# Antibody side-chain swaps against YceD

The target is YceD, the large ribosomal RNA subunit accumulation protein from Pseudomonadota.

Target sequence: MKHEFVARHLPIAAFASAEADLVGDERLARFERLLEETHGLGAETLVSYAAQGAMQTDAAGVDEPWMHLKAEAVLPLTCQRCLGPVDVPVSFERDFRFVATEALAEVEDEESEEDVLVLSKSFNLLELIEDELLMTLPAAPKHDTCPQAVKLQVADPGFEDAPEEKPNPFAVLEQLKKAPK

Starting antibody Fv, with heavy (HC) and light (LC) chains each numbered sequentially: VH: QVQLQESGPGLVKPSETLSLTCTVSGGFMFGFYWSWIRQPPGKGLEWIGYINYKGKTNYNPSLKSRVTISVDTAKNQFSLNLNSVTAADTAVYYCAREKIIRLKRSGYSLFIQVWGQGTPVTVSS VL: DIVMTQSPLSLPVTPGEPASMSCRSSQSLQNSDGINLLDWYLQKPGQSPQLLIYLASKRFSGVSDRFSGSGSGTNFTLKISRVEAEDVGVYYCMQNLNGLLTFGPGTKVDIK

Here is the predicted structure of the unmutated complex.
Amino acid sequence: MKHEFVARHLPIAAFASAEADLVGDERLARFERLLEETHGLGAETLVSYAAQGAMQTDAAGVDEPWMHLKAEAVLPLTCQRCLGPVDVPVSFERDFRFVATEALAEVEDEESEEDVLVLSKSFNLLELIEDELLMTLPAAPKHDTCPQAVKLQVADPGFEDAPEEKPNPFAVLEQLKKAPK
Amino acid sequence: QVQLQESGPGLVKPSETLSLTCTVSGGFMFGFYWSWIRQPPGKGLEWIGYINYKGKTNYNPSLKSRVTISVDTAKNQFSLNLNSVTAADTAVYYCAREKIIRLKRSGYSLFIQVWGQGTPVTVSS
Amino acid sequence: DIVMTQSPLSLPVTPGEPASMSCRSSQSLQNSDGINLLDWYLQKPGQSPQLLIYLASKRFSGVSDRFSGSGSGTNFTLKISRVEAEDVGVYYCMQNLNGLLTFGPGTKVDIK
Repeated sequence: MKHEFVARHLPIAAFASAEADLVGDERLARFERLLEETHGLGAETLVSYAAQGAMQTDAAGVDEPWMHLKAEAVLPLTCQRCLGPVDVPVSFERDFRFVATEALAEVEDEESEEDVLVLSKSFNLLELIEDELLMTLPAAPKHDTCPQAVKLQVADPGFEDAPEEKPNPFAVLEQLKKAPK
Repeated sequence: QVQLQESGPGLVKPSETLSLTCTVSGGFMFGFYWSWIRQPPGKGLEWIGYINYKGKTNYNPSLKSRVTISVDTAKNQFSLNLNSVTAADTAVYYCAREKIIRLKRSGYSLFIQVWGQGTPVTVSS
Repeated sequence: DIVMTQSPLSLPVTPGEPASMSCRSSQSLQNSDGINLLDWYLQKPGQSPQLLIYLASKRFSGVSDRFSGSGSGTNFTLKISRVEAEDVGVYYCMQNLNGLLTFGPGTKVDIK
């Protein structure tokens, strides 16, 4: 069966049975929790993702949907040294297996290499992508070499503001030329 | 429908390396194991080995010292190299897709779900 | 190494009648859950093999219910309730215990 699958309402069992893929881009603005981490910067930056489905079975003959998911973005986070923006590449690539109940998911997730989630007829893939990318954020983002000097408190405070010489996050992404569909 | 097609030379000289490639169409490498099986003329089936989409391999112990299986997920292909061949390696070579069966206690089993058409290989001077 | 044997090696059949063949292993094919890791394949003349039965008794999708598998441990049976002309070929059992796969020598089914 040929489908046009939609990331916000992904019918996981059908996706896995079709052995389908779903490749897309989504603006950072659609990921509210990620946008909070960038303090509103990079709203038009693209988060690129790709999902592939496969249907497996258990020994009782019960269908087990699987999904391979990867996503990547370059996020303008705050450098913890100079407090200016720093472009941080983030990505993940993970396997998921879907089971019928929350109780099964909790037990089996602890014993599996893959993540175990509850099967949904209308799965929000974008929400999963956001959850996984948030888990990849560095605790203390920093430039390798800050582009701006921080004025130390030996002189009068407030005379030299932080420079506005930060890279434009959208320009960096456009140079990479890549939002796959 | 997933389809598998073997390709490679049909004639290989003794002591050389047999190299075959399987091209997968209508599906992806994810979630499956990918195997090579051979059948000498007039004889039965012999499993050579498999590789999964992450690159994990397992080989028939009788062939393990001479066999390498590799996967290229970007090309949707997997390959067989069999070193130091002799006339005993003359056979039809099949590539195949193996499906996972999850077992109740940790672990899994496999069955061969999809077979390629097979490609004859002769080892001769 | 697990040794697989099949009997008979040659099985002449008459269309419309039942047929039966066996597969034996040198050690138990049961895993710790009691599941028998034994499959059956058919290779029709001039074709690639095809799966009939997995886990000793489960029919693969699209396989006729004329085929049934049974057995446990070291002794397994494949039955055809009513043989048809299209059932001609070589039937292989295969063990898949411990991630190593071993085929039996095959039972060749032919019309009398």

All structures and effects described here come from computational predictions of the binding interface, not from measurements.

## HC F28→Y/F32→Y

With HC F28→Y/F32→Y, predicted affinity falls sharply. In the starting design, these CDR-H1 phenylalanines lie against the target, F28 at D21 and Q52, and F32 at E19 and A54. The candidate has no reliable placement on YceD. An added hydroxyl needs room and a hydrogen-bond partner, which either site might lack.

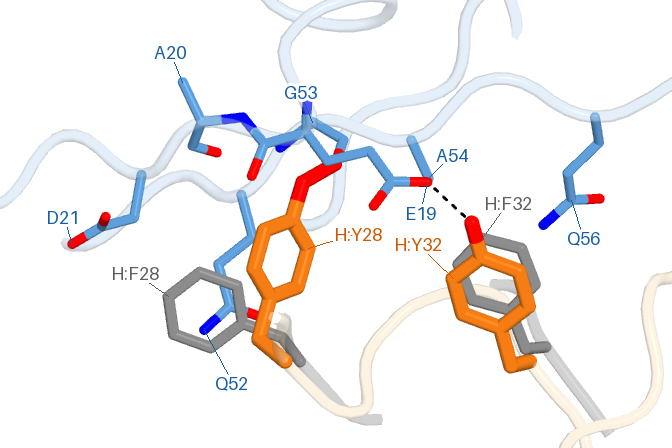
HC F28→Y/F32→Y near target E19, D21, Q52 and A54, with old side chains gray, new ones orange and target residues blue. The close-ups each come from a single predicted structure, whose polar contacts are dashed; only those that persist from model to model count as bonds in the text.

## HC F28→I/R97→F

Swapping in HC F28→I/R97→F is predicted to be very damaging. Isoleucine replaces the flat ring at 28 with a branched side chain, while phenylalanine cannot make the salt bridge from R97, in CDR-H3, to target E19. The binding mode becomes uncertain, and either change could be responsible.

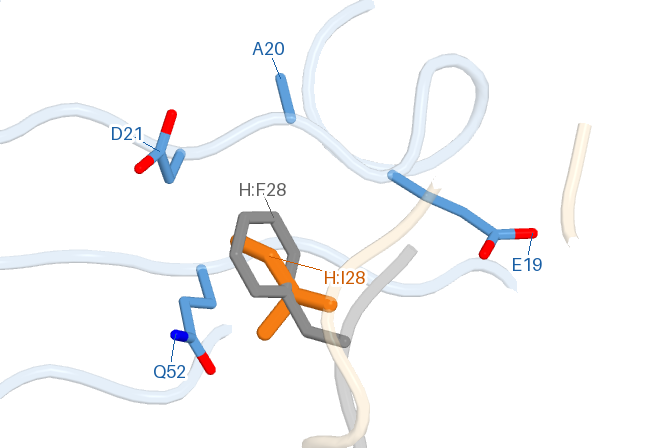
HC F28→I, laid onto the earlier pose, near target E19, A20, D21 and Q52.

## HC F30→Y/F32→L

The HC F30→Y/F32→L candidate is expected to be a much weaker binder. F30 normally spans target strand residues Q52–A54 and W66–H68. This pair adds a polar group there and removes the aromatic ring beside target A54. No dependable structure emerges to show which matters more.

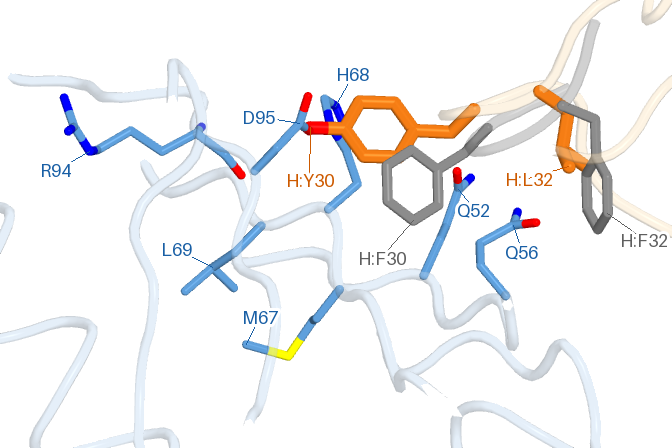
HC F30→Y/F32→L, overlaid on the earlier pose, with target Q52, M67, H68 and D95.

## HC R102→Y / LC I35→M

Together, HC R102→Y / LC I35→M are predicted to destabilize the complex severely. R102, in CDR-H3, forms salt bridges with target E64 and E108, and its backbone hydrogen-bonds to target T57 and A59. LC I35 only grazes target A59. Losing a positive charge among glutamates is the likelier problem, though the swaps are not separated and the candidate's placement is unresolved.

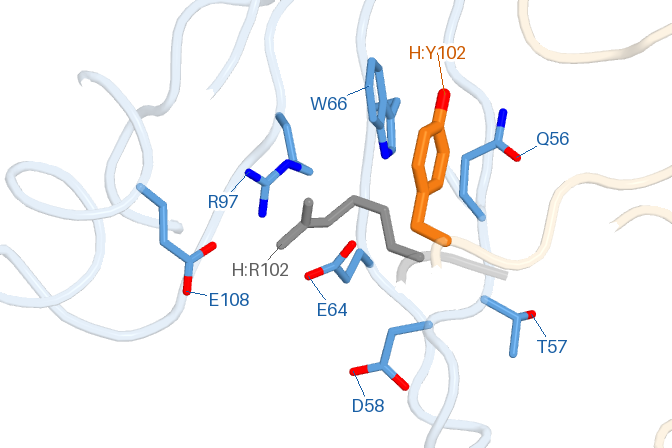
HC R102→Y among target T57, D58, E64, R97 and E108.

## LC L101→F

Predicted affinity rises with LC L101→F. Neither side chain at this CDR-L3 position touches the target consistently, and elsewhere HC R102 stops packing against target D58. These contacts do not explain the gain, though the larger ring might help support neighboring loops. This becomes the best design so far, and subsequent candidates carry F101.

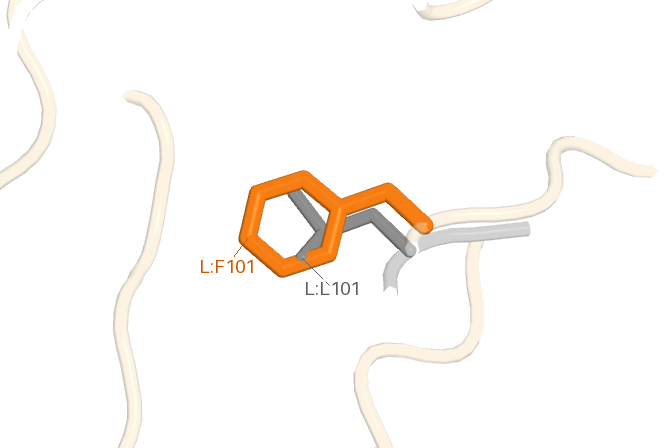
LC L101→F, with no target residue close enough to draw.

## HC G27→P

On its own, HC G27→P makes predicted affinity drop steeply. The glycine only brushes target E19, yet the proline version has no trustworthy pose. Glycine allows backbone angles that proline forbids, so the swap may distort CDR-H1 just ahead of its phenylalanines.

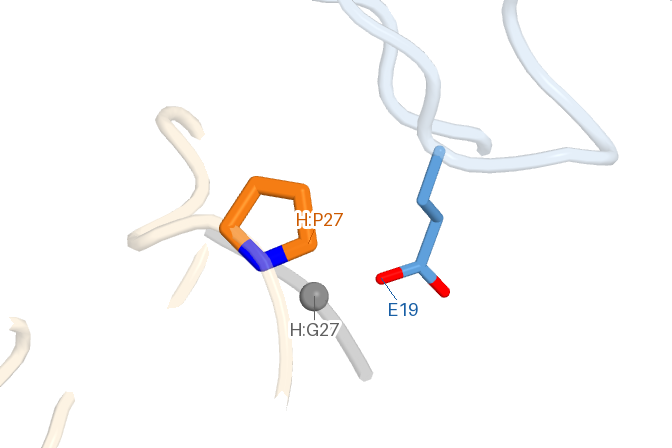
HC G27→P, superimposed on the earlier pose, beside target E19.

## HC F28→R/K99→E

HC F28→R/K99→E is expected to give a far weaker binder. Arginine replaces the ring against target D21 and Q52, and glutamate reverses the charge of a CDR-H3 lysine resting on target Q56. A new negative charge may suit this acidic surface poorly, but the modelled complex is too uncertain to blame either swap.

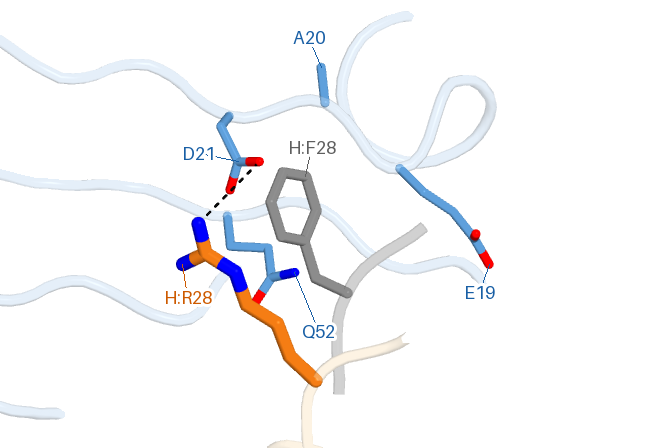
HC F28→R near target E19, A20, D21 and Q52.

## HC F30→Y

HC F30→Y, this time alone, is predicted to be highly damaging. One hydroxyl is enough to cost the model a clear binding mode. The patch formed by target Q52–A54 and W66–H68 may leave it no room or partner. This swap could by itself account for the earlier F30→Y/F32→L result.

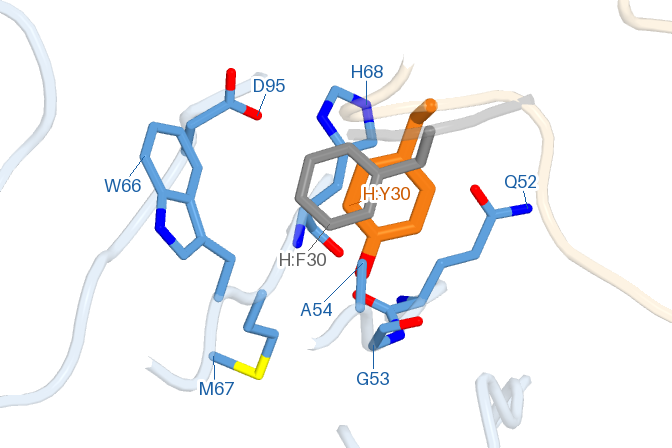
HC F30→Y, laid onto the earlier pose, against target Q52–A54 and W66–H68.

## HC F32→Y/I101→H

Predicted affinity plunges with HC F32→Y/I101→H. In the best design so far, F32 contacts target E19 and A54, while I101 in CDR-H3 lies along target T57 and D58. Both replacements add polarity at packing sites, and no settled pose results. Tyrosine at 32 is again paired with another swap, so its own effect stays unknown.

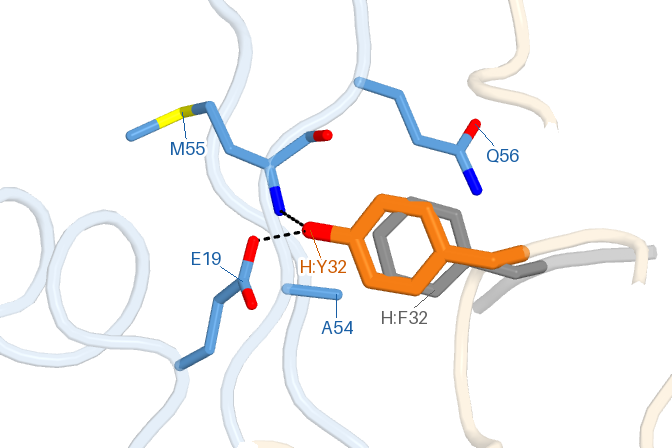
HC F32→Y beside target E19, A54, M55 and Q56.

## HC F32→Q / LC I35→F

The combination HC F32→Q / LC I35→F is predicted to destabilize the complex greatly. Glutamine puts a flexible amide where a ring met target E19 and A54, and phenylalanine adds bulk at CDR-L1's glancing contact with target A59. Lost packing and crowding are both possible, but the candidate cannot be placed well enough to tell.

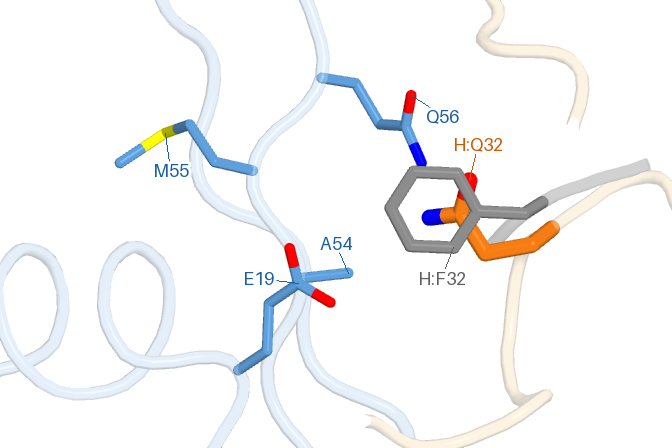
HC F32→Q, overlaid on the earlier pose, near target E19 and A54–Q56.

## HC F30→L/Y53→W

With HC F30→L/Y53→W, the antibody is expected to bind much more weakly. Leucine keeps position 30 hydrophobic but gives up the broad aromatic face. In CDR-H2, tryptophan removes the hydroxyl of a tyrosine that hydrogen-bonds to target D95. Either loss could explain why the model finds no convincing arrangement.

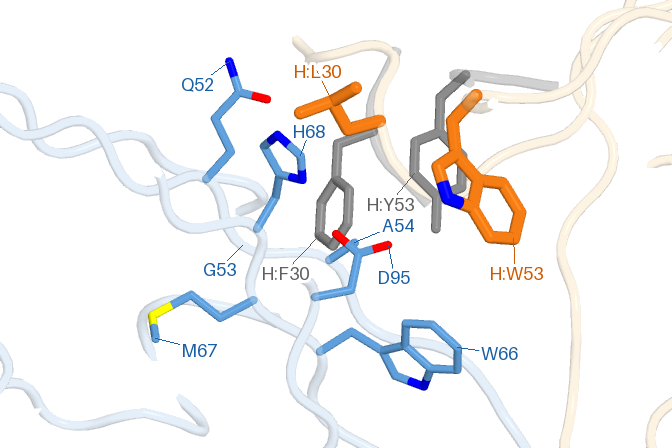
HC F30→L/Y53→W, superimposed on the earlier pose, with target Q52, W66, H68 and D95.

## HC G31→L/I100→V

The pair HC G31→L/I100→V is predicted to be advantageous. G31 offered only a backbone hydrogen bond to target Q56. Leucine loses that bond here but packs against target A54, M55, Q56 and W66, apparently filling space that glycine left empty. V100 still rests on target Q56, while its backbone hydrogen bond shifts from Q56 to the backbone of T57.

Nearby, HC K99 gains packing against target M55, a hydrogen bond to T57 and a salt bridge with D63, whereas HC I101 lets go of target T57 and D58. Both new packing and a repositioned CDR-H3 may contribute, so neither swap gets sole credit. Both join the best design so far.

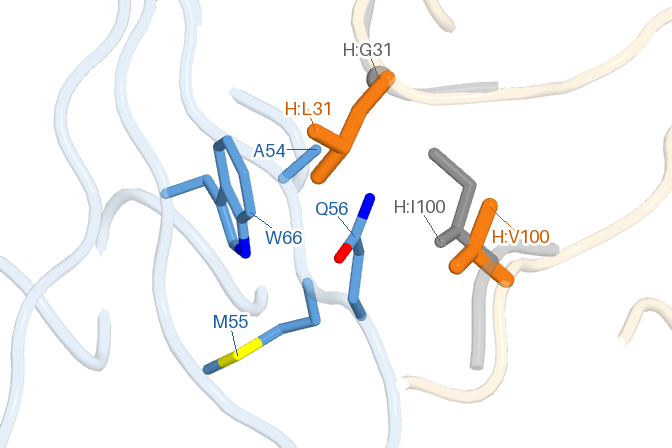
HC G31→L/I100→V with target A54, M55, Q56 and W66.

## HC F32→K

Introducing HC F32→K sends predicted affinity far below that of the best design so far. Although lysine could in principle pair with target E19, no credible pose appears. This isolated swap suggests that the ring's packing, against target A54 or within the antibody, matters more than an extra charge. That also fits the earlier tyrosine, leucine and glutamine candidates.

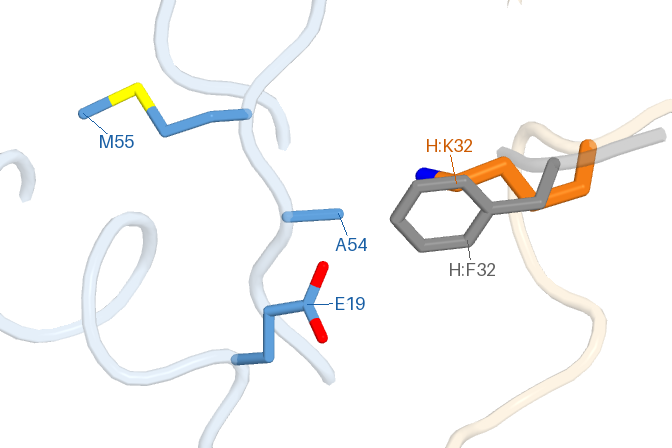
HC F32→K near target E19, A54 and M55.

## LC K58→L/L100→T

LC K58→L/L100→T is predicted to stabilize the complex substantially. In CDR-L2, leucine keeps lysine's contact with target A60, and an uncharged side chain may suit that alanine better. Position 100, in CDR-L3, makes no lasting target contact before or after.

The heavy chain also shifts. Its L31 regains the backbone hydrogen bond to target Q56 and reaches M67, its F28 trades target D21 for E19, and its F30 leaves target G53 and A54. These changes do not clearly explain so large a gain or tie it to one swap. Both swaps are kept.

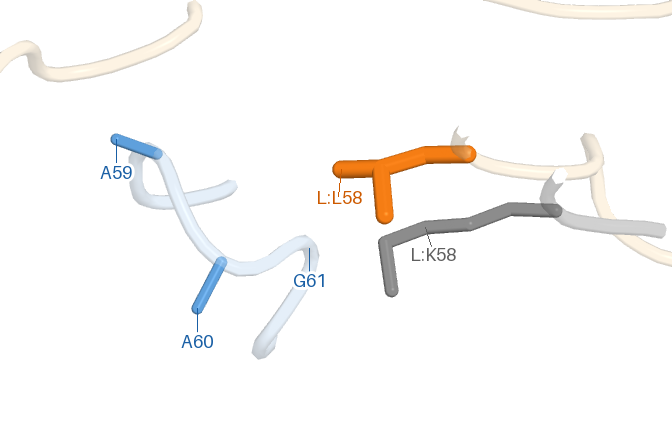
LC K58→L beside target A59, A60 and G61.

## The resulting design

The best design overall carries HC G31→L/I100→V and LC K58→L/L100→T/L101→F. It has a confidently modelled interface and is expected to be a much stronger binder than the starting antibody.

Final sequence: VH: QVQLQESGPGLVKPSETLSLTCTVSGGFMFLFYWSWIRQPPGKGLEWIGYINYKGKTNYNPSLKSRVTISVDTAKNQFSLNLNSVTAADTAVYYCAREKVIRLKRSGYSLFIQVWGQGTPVTVSS VL: DIVMTQSPLSLPVTPGEPASMSCRSSQSLQNSDGINLLDWYLQKPGQSPQLLIYLASLRFSGVSDRFSGSGSGTNFTLKISRVEAEDVGVYYCMQNLNGTFTFGPGTKVDIK

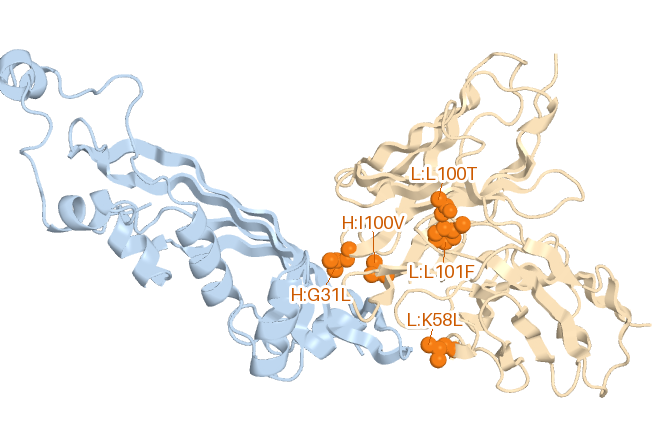
The final complex, with the target pale blue, the antibody pale orange and side chains that differ from the start as orange spheres.

## What YceD wants from a binder

The predictions favor hydrophobic side chains across the target's strands at Q52–Q56 and W66–H68. That means phenylalanine at HC 28, 30 and 32, with the firmest evidence at 30 and 32, and leucine at HC 31. HC Y108 adds packing on target W66 and a hydrogen bond to E114.

Around this patch, the favored design meets the target's acids with positive charges: HC R97 with E19, HC K54 with D95, HC K99 with D63 and HC R102 with E64. HC Y53 also hydrogen-bonds to target D95, and the backbones of HC V100 and R102 pair with the target at Q56, T57 and A59. Leucines at LC 55 and 58 cover target A59 and A60. CDR-L3 deserves attention too, since LC F101 improves the prediction without steady target contact.

The clearest things to avoid are proline at HC 27, tyrosine at HC 30 and lysine at HC 32. Removing the positive charges at HC 97, 99 or 102 also looks risky, although each was changed only alongside another swap.